Replacing residues in a nanobody against a nucleoside triphosphate pyrophosphatase

The target is nucleoside triphosphate pyrophosphatase from Candidatus Mesenet, possibly a single domain of it: MKTNSLILASSSKQRLDLLNQINVSPGLIVSPDIDESLNKKELPKQYSIRMAQGKVHAVRKSYSDYFILSADTVVSCGRRVLPKTETKQEAEKCMRLLSGRRHRVYTTVCLLTPNDSVHVKSTMTIVKFKCLTEQEISNYLLSNQWNGKAGGCNLQGIVGMFILWLRGSYFSAIGLPLYETYCLLNQYGLLEDSIVDIQKL

The starting nanobody, numbered sequentially along its chain: EVQLVESGGGLVQPGGSLRLSCAASDYTFRVIQNGWYRQAPGKGREFVAAIQSSGRTIYADSVKGRFTISRDNSKNTVYLQMNSLRAEDTAVYYCAAVVIEDTLTQYWGQGTQVTVSS

Co-folded model of the target and the binder:
């Protein structure tokens, strides 16, 4: 299988699931370990690009001659990058900031080829939240679904009840821009030759 | 938290064989990928072999045909059979596991020394 040469450089189960949704089974899964600190004055899109690129380069150090795919998701409100929340206090602050507002979700996918060509696709999705009640915020905090999520937002979970609309790609907003990923992988023959089991549908 | 314990390292002559074992202790967990890595003195860590929960195996070109990764799910143990050993295979060998938790978490063992020398 050509995907034997494909590494998913991610600790995100959601991204693995999204790849599997388009019938891409990476040959290796590697959790990258990079400094994810935001640089001074760094804009959200710039940050997502730097993170996605940093992940593939970190993994390259131990894996020569592979395609390496990474992604990074950044939630911003205005120009403010919201943190990957690790405490209830962080998540509550994010929920109160996002209540009744539009926010932007930037997801960048990066493909590093065996010849060290770097391909980057950055996407942006706008998400509008309803005004949240105190009970809605409290219930979400108790669910623990915010843990480890940019802006405390797990769009596939309870947060889905708060979304009035979104503009852009739902799949990008939840962690992987499927169209852009398909284009990158298709360019290098990293999709399965059989399009689907042709007659099981 | 997953603990991984390697065993089976040692001193062997060129052309010889060793079998490494990696046992996961004390946990029930959802492992989706096991791997072996090695680090020679003064060099970076390099990938050797992996096995996914599906049984799919991947080998570095430098070991293909000589090394075989396998897994005994009943013992929660992964093996690396190393045949036709060469001096350049001398390294500390580490096992690794990718586990489904809240995230995909990679755990490492402490390493076992393999020395190939006359």
């Amino acid at each position: 299988m050509k995907t034997n040469s494909l590494i998913l450089a991610s600790s995100s189960k959601q991204r693995l699931d999204l790849l599997n949704q388009i019938n891409v089974s990476p040959g290796l899964i590697v959790s990258p370990d990079i400094d994810e600190s935001l640089n001074k004055k760094e804009l959200p899109k710039q940050y997502s690009i730097r993170m996605a690129q940093g992940k593939v380069h970190a993994v390259r150090k131990s894996y020569s001659d592979y395609f390496i795919l990474s992604a990074d998701t950044v939630v911003s409100c205005g120009r403010r990058v919201l943190p990957k929340t690790e405490t209830k206090q962080e998540a509550e602050k994010c929920m109160r900031l996002l209540s009744g507002r539009r926010h932007r979700v930037y997801t960048t996918v990066c493909l590093l080829t065996p010849n060290d060509s770097v391909h980057v696709k950055s996407t942006m999705t706008i998400v509008k939240f309803k005004c949240l009640t105190e009970q809605e915020i409290s219930n979400y905090l108790l669910s623990n679904q915010w843990n480890g999520k940019a802006g405390g937002c797990n769009l596939q979970g309870i947060v889905g009840m708060f979304i009035l609309w979104l503009r852009g790609s739902y799949f990008s907003a939840i962690g992987l821009p499927l169209y852009e990923t398909y284009c990158l992988l298709n360019q290098y023959g990293l999709l399965e030759d059989s399009i689907v089991d042709i007659q099981k549908l | 938290e997953v603990q991984l314990v390697e065993s089976g390292g040692g001193l062997v002559q060129p052309g010889g064989s060793l079998r490494l074992s990696c046992a996961a202790s004390d946990y029930t967990f959802r492992v989706i990928q096991n791997g072996w890595y090695r680090q020679a003195p003064g060099k970076g860590r390099e990938f050797v072999a992996a096995i996914q929960s599906s049984g799919r195996t991947i080998y570095a070109d430098s070991v293909k045909g000589r090394f075989t990764i396998s897994r005994d799910n009943s013992k929660n143990t992964v093996y690396l059979q190393m045949n036709s050993l060469r001096a350049e295979d001398t390294a500390v060998y580490y096992c690794a596991a990718v586990v489904i938790e809240d995230t995909l978490t990679q755990y490492w063992g402490q390493g076992t020394q393999v020395t190939v020398s006359s």

None of these binders has been made or assayed, so every structure and binding effect here is a computed prediction.

The first mutant is Q33Y, in the binder's CDR1. Q33 lies against the target's strand residues L28 and I29 and hydrogen-bonds to the I29 backbone. With tyrosine, predicted binding drops sharply, and the model can no longer place the binder reliably. The ring is probably too bulky to sit where glutamine does while reaching the same backbone partner.

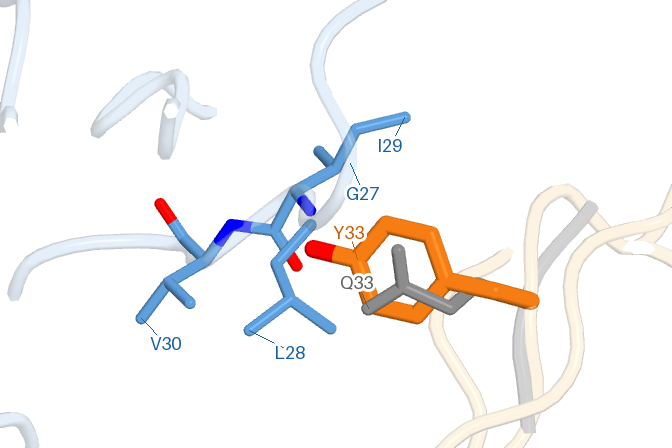
Q33Y laid onto the earlier design's pose near target L28 and I29, with the old side chain gray, the new one orange and target residues blue. Each close-up shows one of several predicted models, with close polar atoms joined by dashes; only those that persist from model to model count as bonds in the text.

L104V changes a CDR3 leucine that touches the target's S11, S12, K13 and L16, pairs backbone to backbone with S11, and hydrogen-bonds through its own backbone to S31. The replacement leaves a much weaker predicted binder. Valine keeps the hydrogen bonds and still touches S11 and K13, but loses S12 and L16. It seems too short to fill the site, and backbone bonds alone do not make up for that.

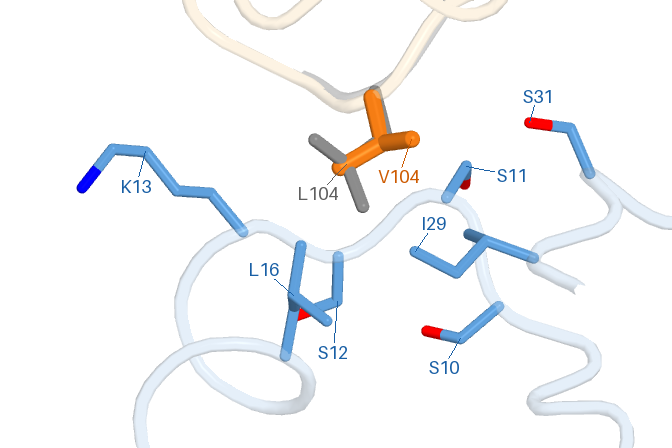
L104V with target S11, S12, K13, L16 and S31.

Next comes Q106E, also in CDR3, where the glutamine hydrogen-bonds to the backbone of target S31. The prediction is an improvement on the starting design. Glutamate keeps the bond and also rests against S31, while elsewhere binder R56 picks up contact with target T3. A carboxylate is a strong acceptor for a backbone NH, which may explain the gain. This mutant becomes the running best, and the following mutants carry E106.

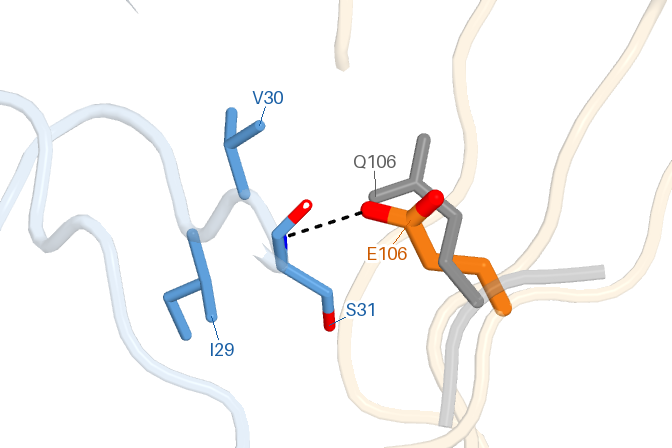
Q106E with target I29, V30 and S31.

I32M replaces a CDR1 isoleucine that only grazes the target's L16 and I29. It pushes predicted binding downward. Methionine brushes the same residues just as lightly, so the contacts do not explain the loss. One possibility is that a more flexible chain supports the loop less well.

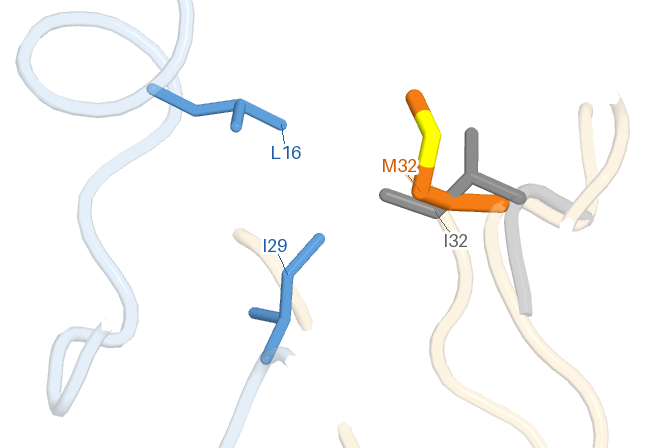
I32M with target L16 and I29.

In CDR2, I58R replaces an isoleucine that sits against the target's N4 and G27. Binding falls steeply, according to the model. Arginine keeps those contacts, reaches L28 and hydrogen-bonds to the N4 backbone, but nearby binder R56 loses its bond to the backbone of target P26. A long, positive side chain may crowd or repel R56. Added contacts at one position need to be weighed against what happens next door.

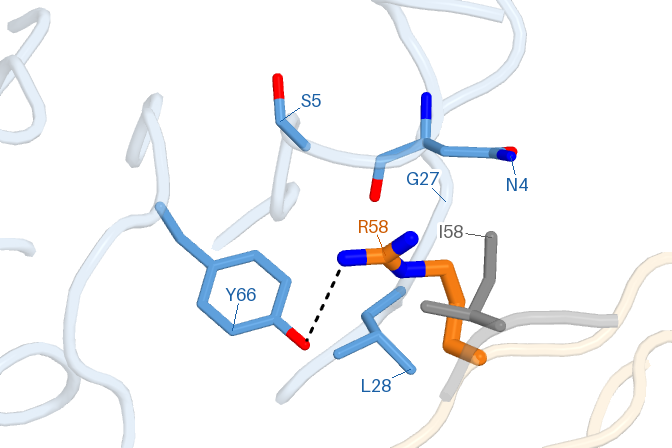
I58R with target N4, G27 and L28.

L104S puts a small polar residue in place of the leucine that covers the target's S11, S12, K13 and L16. The result is predicted to be a far weaker binder, with no dependable bound arrangement. Serine presumably leaves most of the leucine's space empty, which agrees with the valine result.

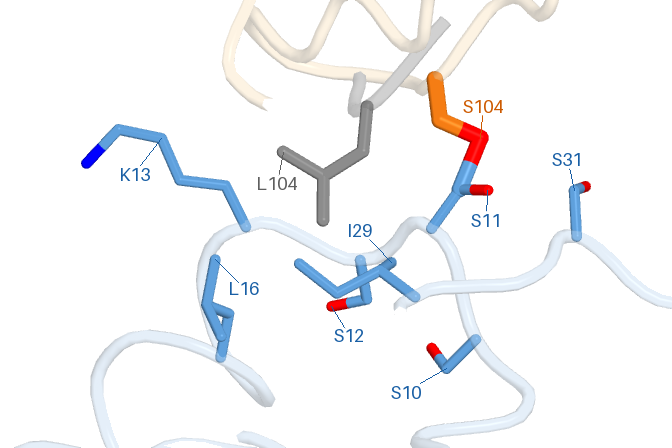
L104S with target S11, S12, K13 and L16.

V98E alters a CDR3 valine that has only a glancing contact with target I29. The model rates it a large step back from the running best and finds no convincing pose. So light a contact hardly accounts for this. Glutamate may bring a charge into a sheltered, nonpolar spot, or it may disturb the base of CDR3.

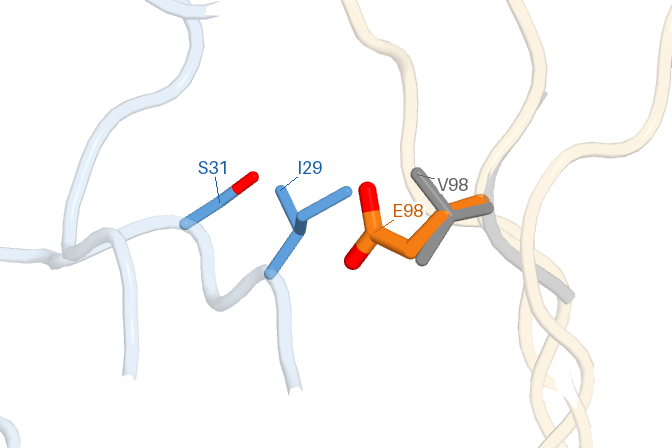
V98E with target I29 and S31.

I100W enlarges a CDR3 residue that leans on target K13. This moves predicted binding down. Tryptophan still touches K13 and finds no new partner. Farther away, binder R56 loses contact with target T3, and binder D61 is no longer close to the like-charged target D65. These changes give no clear explanation, though they suggest that the larger ring nudges the binder without adding useful packing.

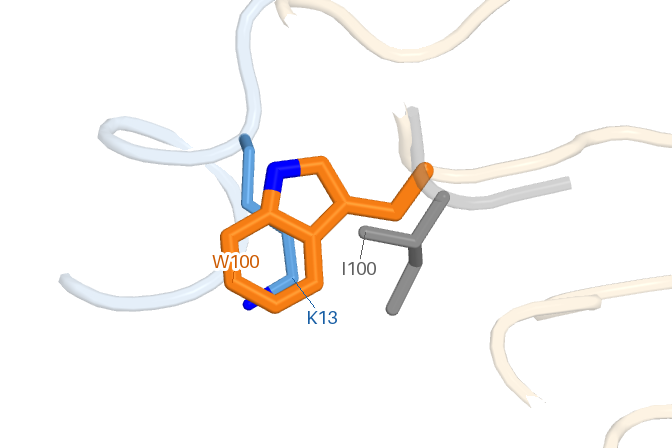
I100W with target K13.

L104F offers an aromatic ring to the target's S11, S12, K13 and L16, where the leucine sits. Modelled binding declines, though less than with valine or serine. Phenylalanine keeps all of those contacts and the backbone pairing with S11, and adds I29. Binder T103 now rests on target S11, while binder R56 loses contact with target T3. The longer contact list does not explain a loss, but a rigid, flat ring may fit this hollow less comfortably than leucine.

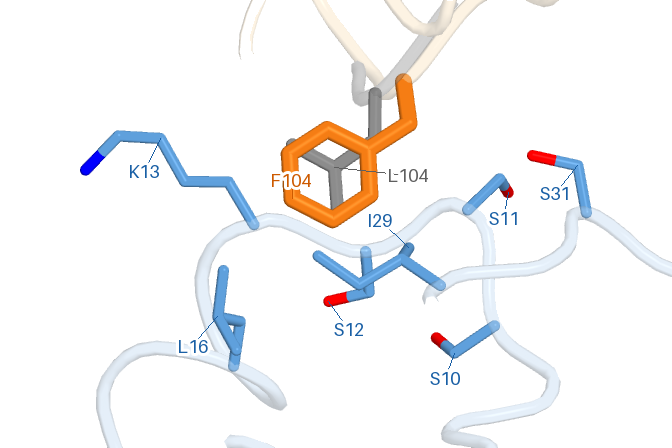
L104F with target S11, S12, K13, L16 and I29.

L104R brings a positive charge to the same leucine site, between the target's S11 and L16. It leaves the binder much weaker in the prediction, and no trustworthy pose emerges. Arginine is long, and its charged tip would probably be unwelcome beside the target's nonpolar L16 and positive K13.

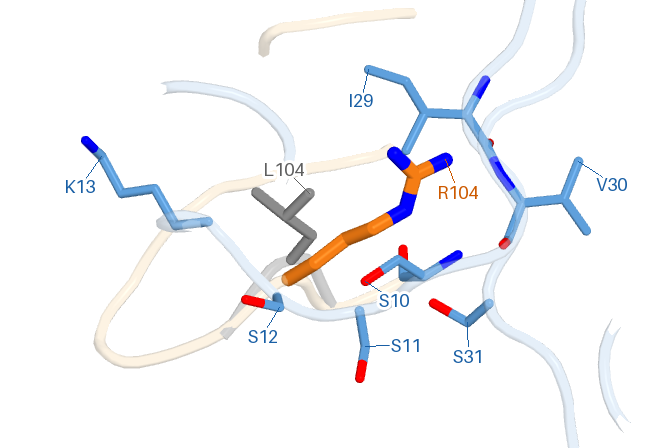
L104R laid onto the earlier design's pose near target S11, S12, K13 and I29.

I58W returns to the CDR2 isoleucine that touches the target's N4 and G27. The computed outcome is a severe regression from the running best. Tryptophan touches the same residues, but binder R56 loses its hydrogen bonds to the target's T3 backbone and N4, along with its packing against T3. Arginine and tryptophan at position 58 both cost R56 part of its hold, which suggests that there is little room for a large side chain here.

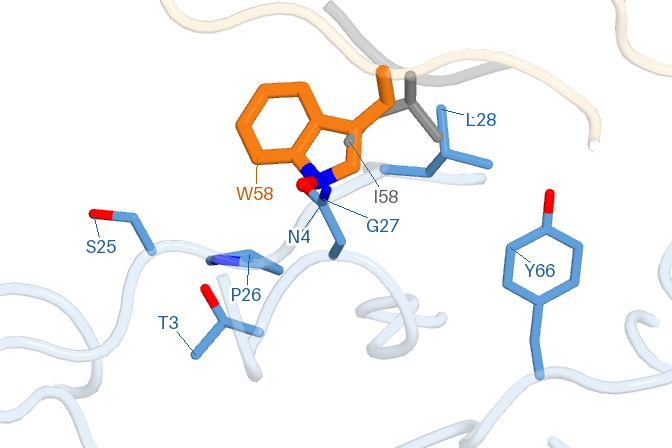
I58W with target T3, N4 and G27.

Q52G removes a CDR2 side chain that hydrogen-bonds to the backbone of the target's P26 and G27. Predicted binding goes far down. Glycine makes no lasting contact with the target, and binder R56 loses its packing and hydrogen bonds with target T3. Binder I58 gains a contact with target Y66, which does not compensate. The glutamine probably both holds the target loop and helps position the rest of CDR2.

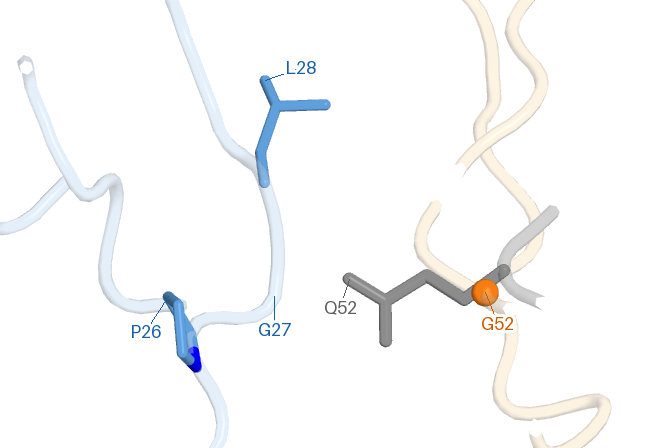
Q52G with target P26, G27 and L28.

I32L swaps the CDR1 isoleucine, which only skims the target's L16 and I29, for its isomer. Binding holds about steady in the model. Leucine sits more firmly against both residues, while binder R56 loses contact with target T3. Taken with the methionine result, this suggests that a compact, branched side chain suits the position and that closer packing here earns little. The running best keeps I32.

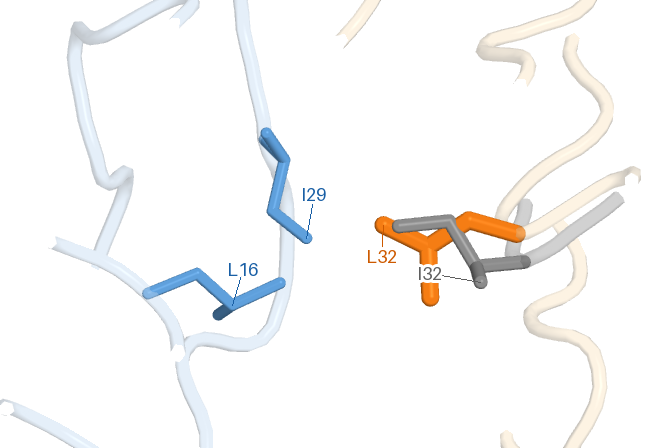
I32L with target L16 and I29.

L104E places a negative charge where the leucine meets the target's S11, S12, K13 and L16. This makes for a far poorer predicted binder, whose position on the target is uncertain. The nearby lysine might look like a salt-bridge partner, but the cost of burying a carboxylate probably outweighs any attraction. Neither sign of charge has suited this site.

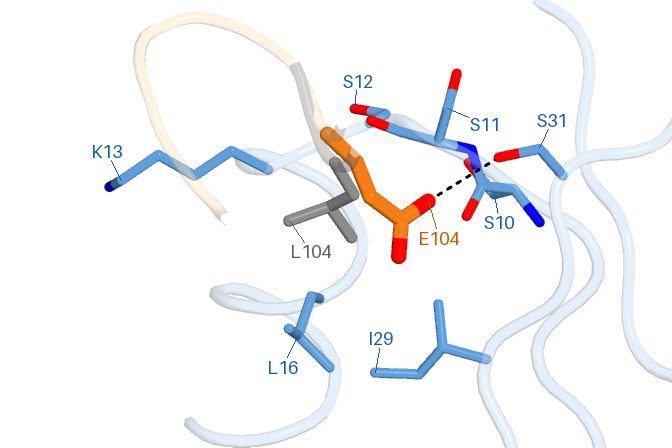
L104E with target S11, S12, K13 and L16.

L104H tests a polar ring against that same patch of the target, from S11 to L16. The prediction falls well below the running best, again without a reliable pose. Phenylalanine, also a ring, keeps a defined pose here, so histidine's polar nitrogens are a likely cause of the further loss.

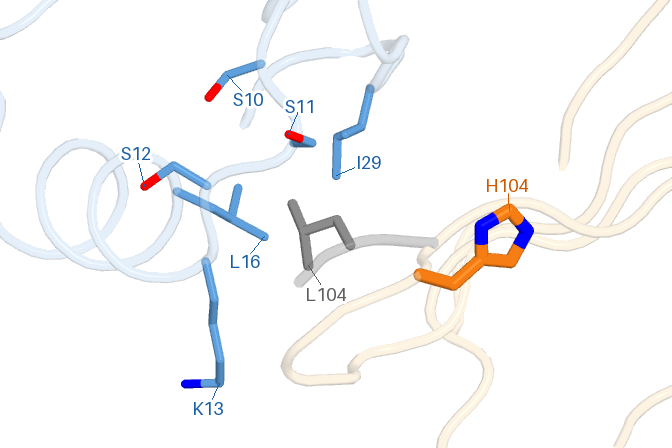
L104H laid onto the earlier design's pose near target S11, S12, K13 and L16.

T103D changes the neighbouring CDR3 threonine, which makes only faint contact with target S11. It pushes predicted binding upward. Aspartate settles against S11 and hydrogen-bonds to the backbone of target K13. K13 lies at the start of a helix, where backbone NH groups lack partners within the helix, and a short carboxylate is well suited to capping them. The lysine's positive charge may help too. D103 is carried forward alongside E106.

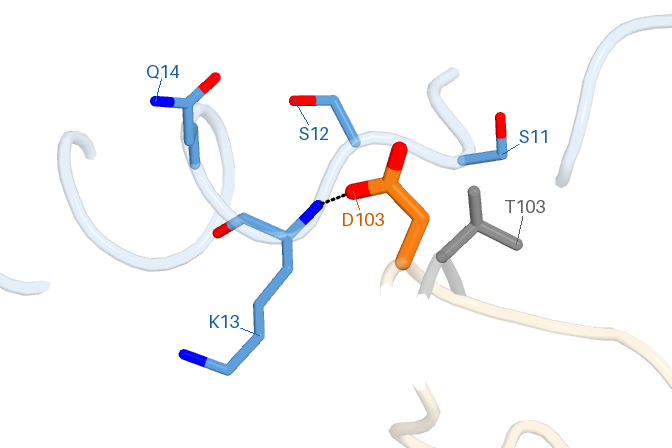
T103D with target S11, S12, K13 and Q14.

The best design overall is T103D/Q106E, which is predicted to bind far better than the starting nanobody and has a confidently modelled interface. Its sequence is: EVQLVESGGGLVQPGGSLRLSCAASDYTFRVIQNGWYRQAPGKGREFVAAIQSSGRTIYADSVKGRFTISRDNSKNTVYLQMNSLRAEDTAVYYCAAVVIEDDLTEYWGQGTQVTVSS

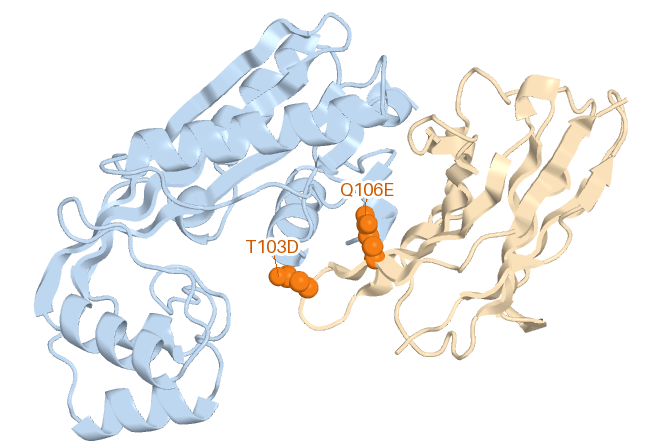
The whole final complex, with the target pale blue, the binder pale orange and the side chains that differ from the start as orange spheres.

For this target, the predictions favor a CDR3 with a snug nonpolar anchor flanked by acidic side chains. Leucine at binder position 104 fits the target's S11, S12, K13 and L16 better than any smaller, aromatic, polar or charged replacement tried. Aspartate at 103 and glutamate at 106 bond to the target backbone at K13 and S31. Acidity is not a general recipe, since glutamate fares very badly at 98 and 104, where valine and leucine are preferred. Position 100 does better with isoleucine than with tryptophan.

Along the target's P26 to I29 stretch, the predictions favor keeping the binder's Q33 and Q52 for their hydrogen bonds to the backbone, with isoleucine or leucine at 32. A compact isoleucine at 58 appears to leave binder R56 free to bond with the target's T3, N4, S25 and P26. The binder's framework residues Y37 and F47 meet target Y63, with F47 also touching L28, although these positions and R56 were never varied. The changes to avoid are extra bulk at 33, 58 and 100, removal of the side chain at 52, and charge at the nonpolar positions 58, 98 and 104.